Designing an antibody Fv against a Verrucomicrobiota plasmid stabilization protein

The target, a plasmid stabilization protein from Verrucomicrobiota: MKGIIWTAGAGRELQEIYEQLEEAHENSGAGLIEEVQRTLELLSAQPHMGSYFEKPTRKLLIAHRYGLIYSPETRGVVVLSFVDLRRDLQPLRKRIRDWFSR

The starting Fv: VH: EVQLVQSGAEVKKPGSSVKVSCKASGYTFTSYYISWVRQAPGQGLEWMGVIDPYDGDTNYAQKFQGRVTITADESTSTAYMELSSLRSEDTAVYYCARTDPYDEYAIEYWGQGTLVTVSS VL: NFMLTQPHSVSESPGKTVTISCTRSSGLSIAANYQWYQQRPGSAPTTVIYENSNRPSGVPDRFSGSIDSSSNSASLTISGLKTEDEADYYCQSYDSSGSYAVFGGGTKLTVL

Predicted starting complex, target first:
Amino acid sequence: MKGIIWTAGAGRELQEIYEQLEEAHENSGAGLIEEVQRTLELLSAQPHMGSYFEKPTRKLLIAHRYGLIYSPETRGVVVLSFVDLRRDLQPLRKRIRDWFSR
Amino acid sequence: EVQLVQSGAEVKKPGSSVKVSCKASGYTFTSYYISWVRQAPGQGLEWMGVIDPYDGDTNYAQKFQGRVTITADESTSTAYMELSSLRSEDTAVYYCARTDPYDEYAIEYWGQGTLVTVSS
Amino acid sequence: NFMLTQPHSVSESPGKTVTISCTRSSGLSIAANYQWYQQRPGSAPTTVIYENSNRPSGVPDRFSGSIDSSSNSASLTISGLKTEDEADYYCQSYDSSGSYAVFGGGTKLTVL
């Protein structure tokens, strides 16, 4: 079982989406967090279950709308971003490519 | 093995500045962040700031913004923390620490500490 | 402002298991990393857990970290307690915006 590691940016992105959902509808943010928690438990056991997003990173769909973007690594599953998949993802893909080229 | 070796203890007067060094070895200096943390006598730990030695980018705790400067010299694998306008409440042990490239707050290894005493 | 709250002290017998809590005042516990530092009197802190579940080289696997979203907290668990585990323990995490870090107030562990 691999541990889960959040980048501070990914944590902030999940926090922001949670707050937006709770402002719109009571408990919609809580429902998101329950699904995220279940998904992280699955990822801990099966780090490669997501489809490729920007190699070596992978994507899992959350709540039919959000992507959990992560890299399976020896030290753990590194969550790199939590994003609305209906947005333009090109800036995120560039950020990921730049990070892994360093 | 990873080592962070800090400069020796200092005694400073109020209003002056102190610059503490932190020499890193046993790893690629630019691949990890360096954080600075302090501990006043009998007190807990207090985060001060962090530097990415790769590009020199820094982030400081709001309490120290304007008084702290963190720098890194890749050619000597050494990070520095300078604290200006010293007061008696700045008396503390100052630690450098190596933090993770994915989480700049996650300290893996600590320096030995540098006691800075501010007194008149 | 963002705070991490720990019990002031805990105690337990050698060979038993202790859990030290770290309660988050704002932001989601599940969306952050937690570190745990051990400090013996007169010594620099050392890391026992970083990034939720990682142990630096030399830290035994009887040290473990966990996160509980329902109580908005993280915990350090030490099984098979030894007298050498007697120390102060600090938790640490970053704020919900990722802009700064905070340490908990520390917990004195006594092994009796």

Residues are numbered sequentially along each chain, not by an antibody scheme. Light-chain CDR-L1 and CDR-L2 hydrogen-bond to the backbone of the target strand I4 to W6, and CDR-L1 also covers a helical surface that includes target G11, Q15, Y18, I33 and Q37. Heavy-chain Y102, in CDR-H3, sits among target T7, E73, R75, V78, L80 and W99. Target R75 forms salt bridges with heavy-chain D100 and light-chain E51, while target R102 pairs with heavy-chain D52.

Every structure and binding effect described here is computed, not measured. Each step applies replacements to the incumbent, the best design so far, and is judged against it.

1. Light-chain N52F + S53L has much lower predicted affinity than the incumbent. In CDR-L2, the asparagine hydrogen-bonds to the backbone of target I4, and the serine grazes target G3. The variant cannot be placed reliably. Phenylalanine's side chain cannot supply that bond, which may contribute, but the two replacements are not separated.

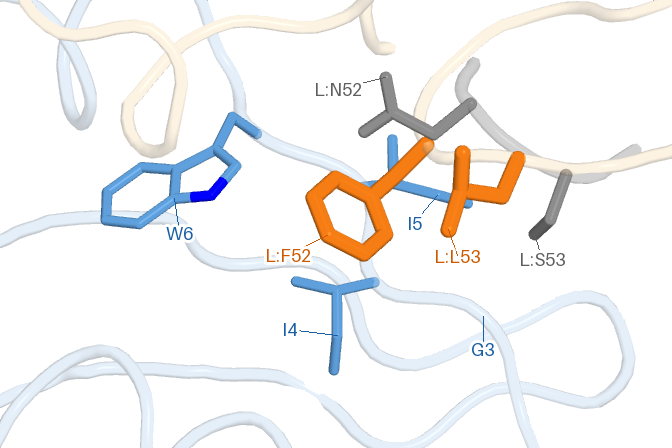
Light-chain N52F + S53L beside target G3 to W6, with old side chains gray, new ones orange and target residues blue. The close-ups each come from a single predicted structure, whose polar contacts are dashed; the discussion ignores those that don't recur across predictions.

2. Light-chain A31I + Y94E makes predicted binding much weaker. The CDR-L1 alanine rests on target G11 and the CDR-L3 tyrosine on target A8. No dependable model of the new complex emerges. Such small target residues allow a close approach, which may leave isoleucine short of room or glutamate short of water.

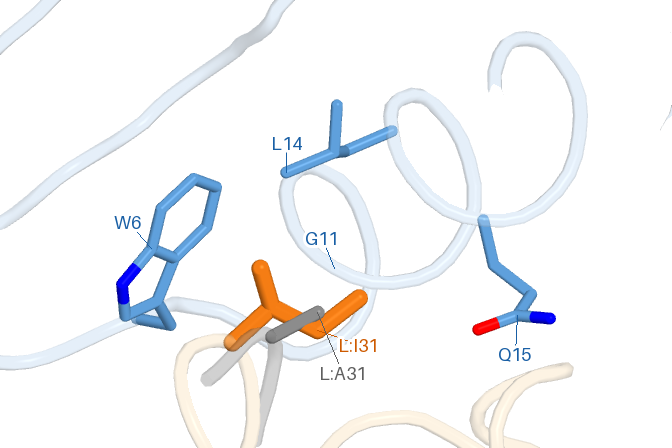
Light-chain A31I with target W6, G11, L14 and Q15.

3. The heavy-chain P53A variant is expected to gain affinity, and it becomes the incumbent. Neither proline nor alanine at this CDR-H2 position touches the target consistently, so contacts do not explain the gain. Removing the proline ring may let the loop settle differently.

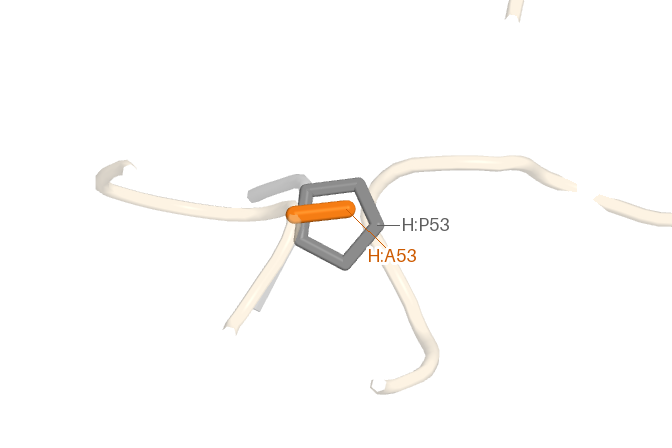
Heavy-chain P53A, with no target residue near enough to draw.

4. For light-chain N33Q, predicted affinity is much lower. The CDR-L1 asparagine lies against target W6 and hydrogen-bonds to its backbone, whereas the variant has no trustworthy bound arrangement. Glutamine carries the same amide one carbon farther out, a reach that the surrounding interface, as it stands, may not accommodate.

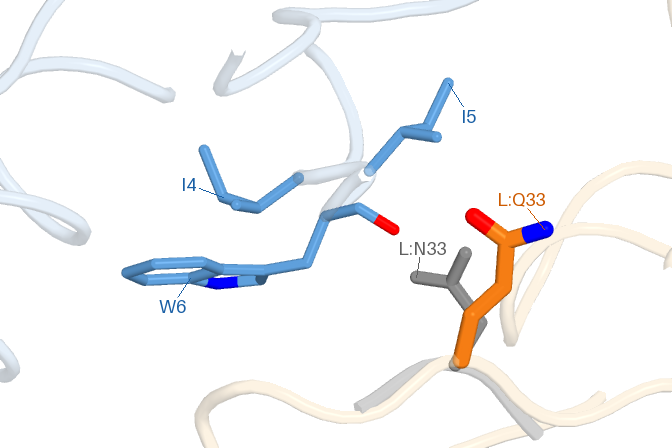
Light-chain N33Q beside target I4, I5 and W6.

5. Light-chain N33Q + G98N greatly weakens computed binding. The pair alters both the side chain bonded to target W6 and a CDR-L3 glycine that just reaches target A8, and the new contacts are uncertain. Since N33Q alone is already costly in this incumbent, little can be inferred about G98N.

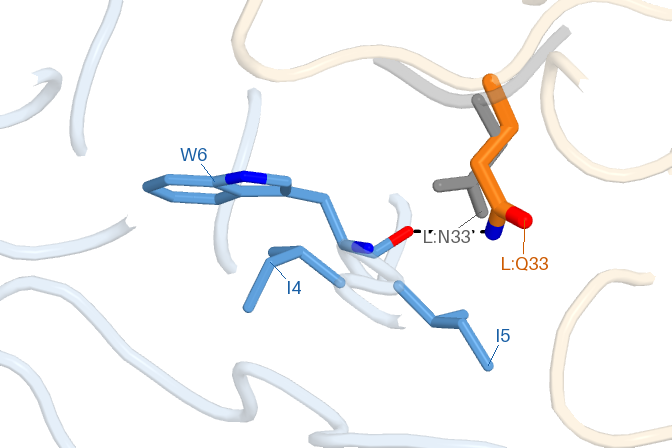
Light-chain N33Q against the target strand I4 to W6.

6. The variant heavy-chain D52Q + light-chain I30R is predicted to lose much of its affinity. The aspartate only brushes target R102 in this incumbent, but the isoleucine lies on target I33 and Q37 while its backbone bonds to target W6. The variant finds no convincing placement. Putting a charge on a largely nonpolar patch is a plausible cause, though it is not isolated.

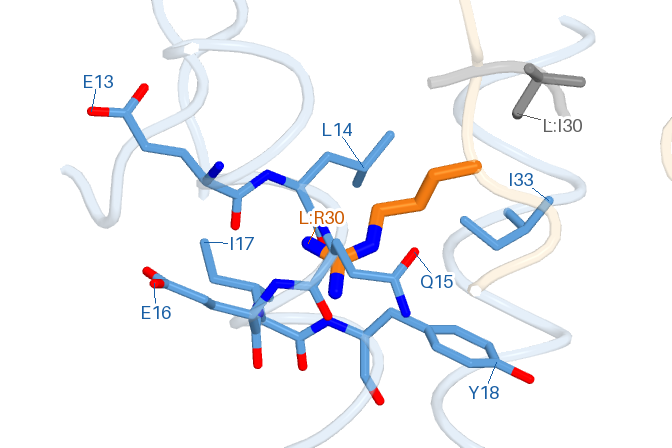
Light-chain I30R, overlaid on the earlier pose, near target L14, Q15, Y18 and I33.

7. Light-chain L28Y + N33Q has far lower modelled affinity. The CDR-L1 leucine nestles against target Q15, Y18 and I33, with a backbone hydrogen bond to Q15. The variant's geometry is unresolved, and any cost of the larger tyrosine is confounded with that of N33Q.

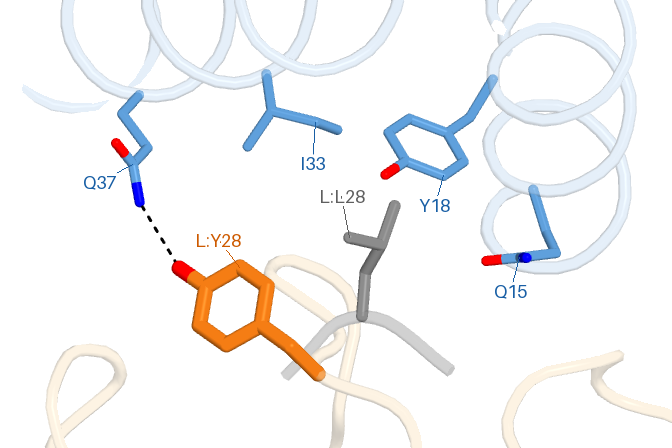
Light-chain L28Y with target Q15, Y18, I33 and Q37.

8. Light-chain S97Q + G98Y makes predicted binding much weaker. In CDR-L3, the serine's backbone bond to target R12 gives way to a glancing contact with target E19, and the tyrosine finds no stable partner. Light-chain I30 trades target I33 for L40, and light-chain S96 gains target R12, but the heavy chain loses contacts with target W99 and L80. The added bulk seems to shift the whole interface.

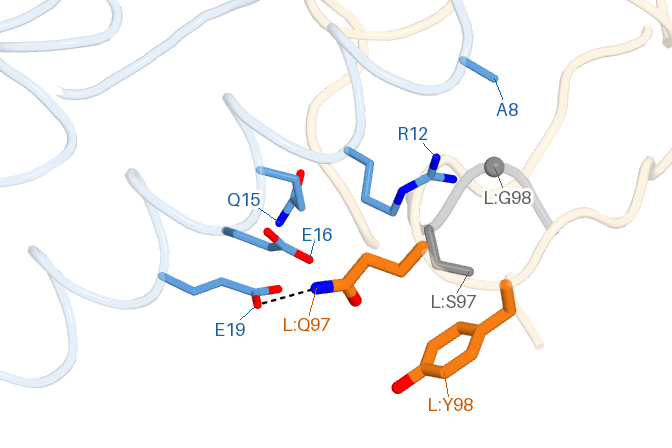
Light-chain S97Q + G98Y near target A8, R12, Q15 and E19.

9. The variant heavy-chain P101W + light-chain N33F + light-chain E51F is expected to lose affinity sharply. The original residues supply, respectively, packing against target W99, a bond to the target W6 backbone and a salt bridge to target R75. No reliable complex is obtained. Phenylalanine can make neither polar interaction, and three large aromatic groups may also crowd the site.

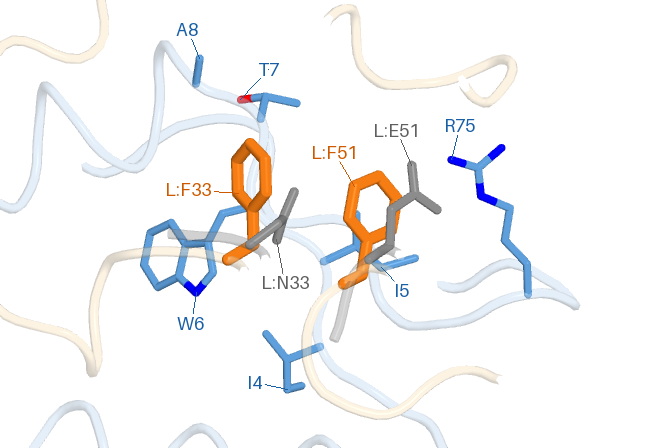
Light-chain E51F + N33F, overlaid on the earlier pose, near target I5, W6 and R75.

10. With light-chain A31Y + S53L + S96Y, computed affinity is much lower. Light-chain Y31 keeps the alanine's contacts with target G11 and L14, adding W6 and a hydrogen bond to Q15. Light-chain Y96 stays on target Q15, and the leucine has no lasting contact. However, light-chain L28, Y94 and S97 lose their hydrogen bonds to target Q15, W6 and R12, respectively. The new packing may come at the expense of existing bonds.

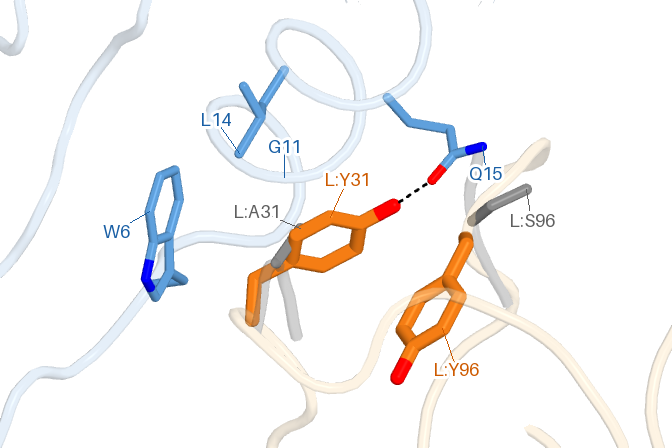
Light-chain A31Y + S96Y with target W6, G11, L14 and Q15.

11. Heavy-chain D100G + light-chain N33Q makes predicted binding stronger, and both replacements are carried forward. Glycine gives up the salt bridge to target R75, while glutamine keeps the bond to the target W6 backbone. Heavy-chain Y102, D103 and Y105 gain contacts with target F100, T7 and A8, respectively. Meanwhile heavy-chain P101 loses its packing against target W99, light-chain A31 leaves target G11, and light-chain N52 loses its bond to target I4. Only D100G distinguishes this variant from step 4, so a more flexible CDR-H3 may permit a fit that suits glutamine. The effect of D100G alone is unknown.

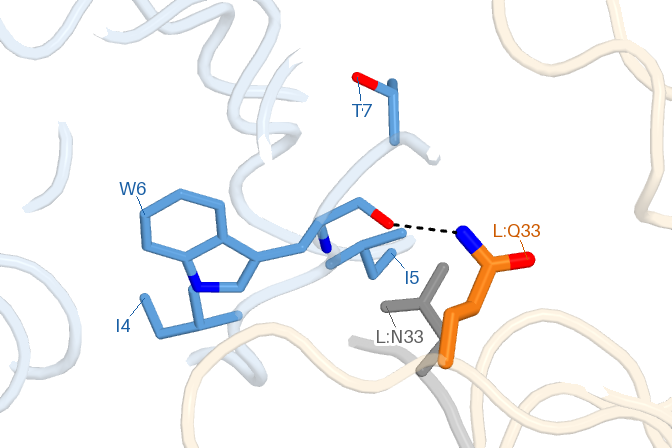
Light-chain N33Q beside target I4, I5, W6 and T7.

12. The light-chain L28Y + S96M variant is predicted to suffer a large loss of affinity. The leucine touches target L14, Q15, Y18 and I33 and bonds to Q15 through its backbone, and tyrosine holds none of these contacts. Methionine, like the serine before it, only skims the target. Loss of the leucine's hydrophobic fit is the likelier cause.

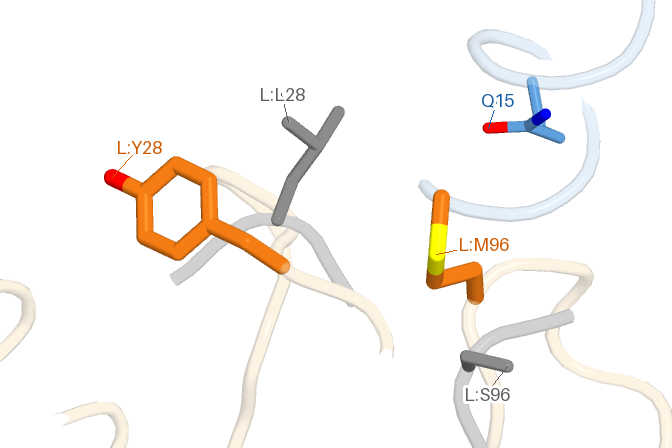
Light-chain L28Y + S96M near target Q15, with the old binder overlaid on the new pose.

13. Heavy-chain D103S + light-chain Q33I + light-chain N54W has much lower predicted affinity. Serine loses the aspartate's contact with target T7 and its bond to the target A8 backbone. Isoleucine lies against target I5 and W6 but cannot replace the glutamine's hydrogen bond, and tryptophan loses the asparagine's faint contacts with target I5 and R75. Nonpolar contact appears a poor substitute for bonds to the target backbone.

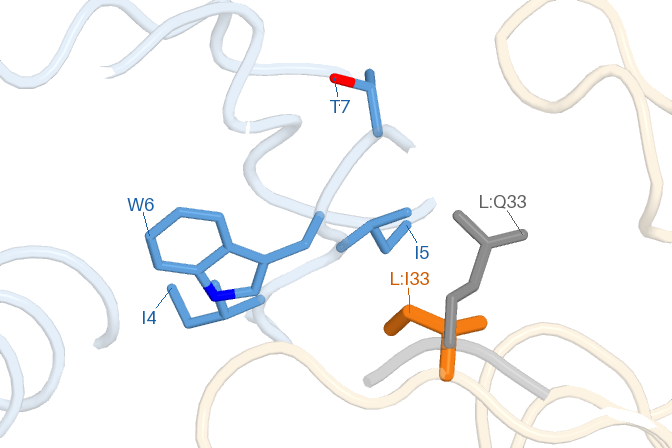
Light-chain Q33I beside target I4 to T7.

14. Heavy-chain Y102R + light-chain S97G makes modelled binding weaker. Arginine turns the tyrosine's hydrogen bond with target E73 into a salt bridge and still meets target W99 and F100. However, it loses target V78 and L80 and brings a positive charge near target R75. Glycine grazes target R12 as serine does, so lost packing and repulsion at the arginine probably outweigh the new ion pair.

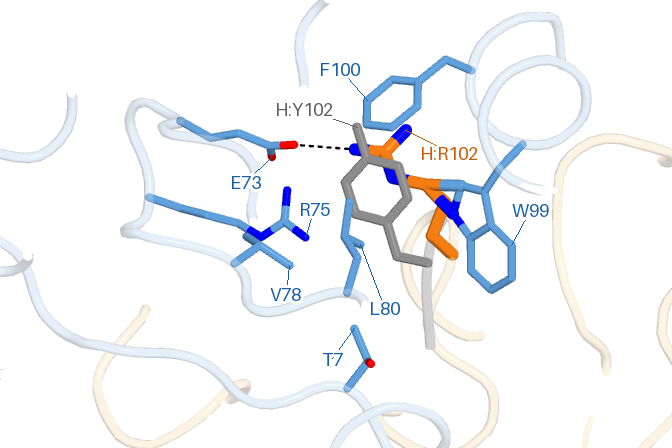
Heavy-chain Y102R among target E73, R75, V78, L80, W99 and F100.

15. The variant heavy-chain I107P + heavy-chain E108R + light-chain A31V is expected to gain affinity, and it becomes the incumbent. Alanine here touches only target W6, whereas valine also reaches target G11 and L14, plausibly filling a small hydrophobic space. Heavy-chain D103 loses target T7, and light-chain I30 loses target I33. The two replaced CDR-H3 positions make no consistent target contact before or after, but they may shape the loop, so valine cannot take sole credit.

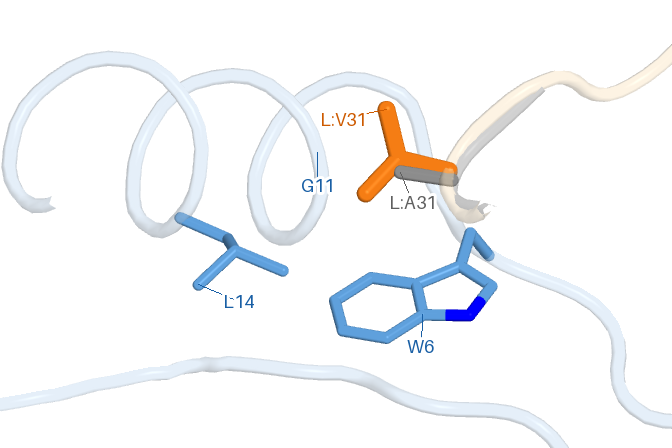
Light-chain A31V with target W6, G11 and L14.

16. For light-chain N52V, predicted affinity is far lower. The asparagine now makes only marginal contact with target I4, yet the variant cannot be positioned with confidence. So slight a contact does not explain the loss. With step 1, the result suggests that CDR-L2 may depend on asparagine here for its shape or polarity.

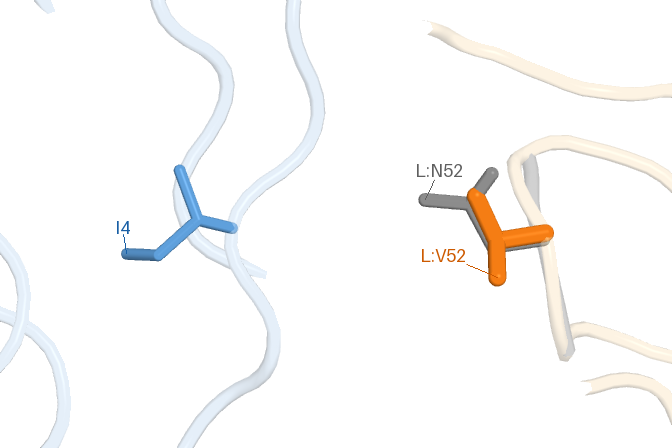
Light-chain N52V, overlaid on the earlier pose, near target I4.

17. Light-chain L28Q + I30W + S96T greatly weakens predicted binding. Tryptophan preserves the backbone bond to target W6 and the contacts with target V36, Q37 and L40, adding packing against W6 and I33. Glutamine, however, loses every contact of the leucine, and threonine loses a faint one with target Q15. New hydrogen bonds elsewhere do not rescue the variant. As in step 12, the vacated leucine site is a likely cause.

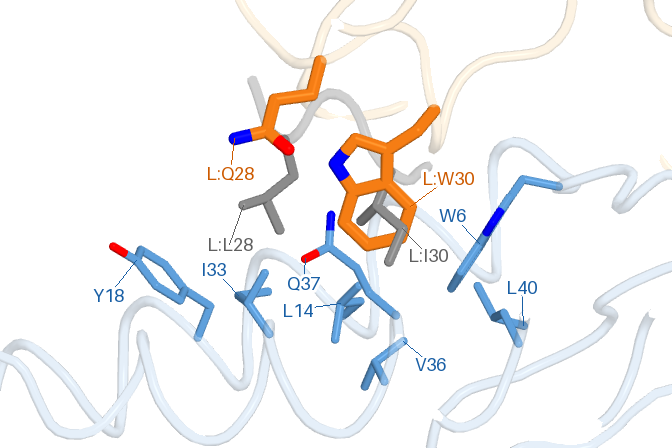
Light-chain I30W + L28Q with target W6, L14, Y18, I33, V36, Q37 and L40.

18. The heavy-chain P101D variant is predicted to lose a great deal of affinity. The CDR-H3 proline only brushes target W99, while aspartate forms a salt bridge with target R75 and light-chain I30 regains target I33. These contacts do not account for the loss. Proline may brace the loop, or stripping water from the aspartate may cost more than its salt bridge returns.

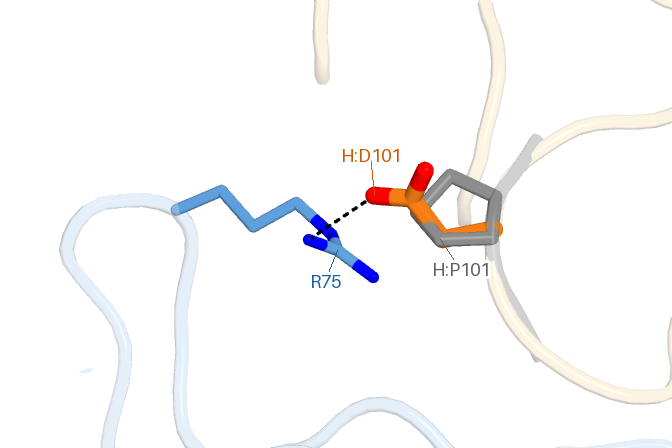
Heavy-chain P101D beside target R75.

The best design is the incumbent from step 15, whose predicted binding is far better than that of the start. It carries heavy-chain P53A + D100G + I107P + E108R and light-chain A31V + N33Q, and its interface is modelled with confidence.

The final sequence: VH: EVQLVQSGAEVKKPGSSVKVSCKASGYTFTSYYISWVRQAPGQGLEWMGVIDAYDGDTNYAQKFQGRVTITADESTSTAYMELSSLRSEDTAVYYCARTGPYDEYAPRYWGQGTLVTVSS VL: NFMLTQPHSVSESPGKTVTISCTRSSGLSIVAQYQWYQQRPGSAPTTVIYENSNRPSGVPDRFSGSIDSSSNSASLTISGLKTEDEADYYCQSYDSSGSYAVFGGGTKLTVL

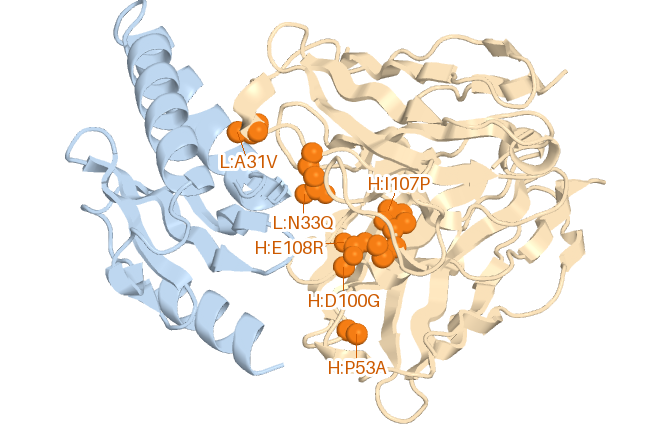
The final complex, with the target pale blue, the binder pale orange and side chains that differ from the start as orange spheres.

On the target's helical surface, the predictions favor aliphatic side chains of moderate size. Light-chain L28 covers target L14, Q15, Y18 and I33, light-chain I30 covers target V36, Q37 and L40, and light-chain V31 fits against target W6, G11 and L14. Along the target strand they favor polar groups: the light-chain I30 backbone and an amide at light-chain position 33 both bond to target W6, with light-chain N52 retained nearby. Glutamine at position 33 is favored only alongside heavy-chain G100.

In the heavy chain, the predictions favor Y102, whose ring meets target V78, L80, W99 and F100 and whose hydroxyl can bond to target E73, with proline kept just before it. Acidic side chains remain at light-chain E51 and heavy-chain D52, opposite target R75 and R102, and light-chain Y94 covers target A8.

The predictions disfavor valine at light-chain position 52 and aspartate at heavy-chain position 101. On the less direct evidence of combined replacements, they also disfavor removing light-chain L28, enlarging light-chain position 31 beyond valine, adding bulk to CDR-L3 and trading bonds to the target backbone for hydrophobic contact. An extra salt bridge is not sufficient reason to keep a replacement, since both variants that add one are predicted to bind more weakly.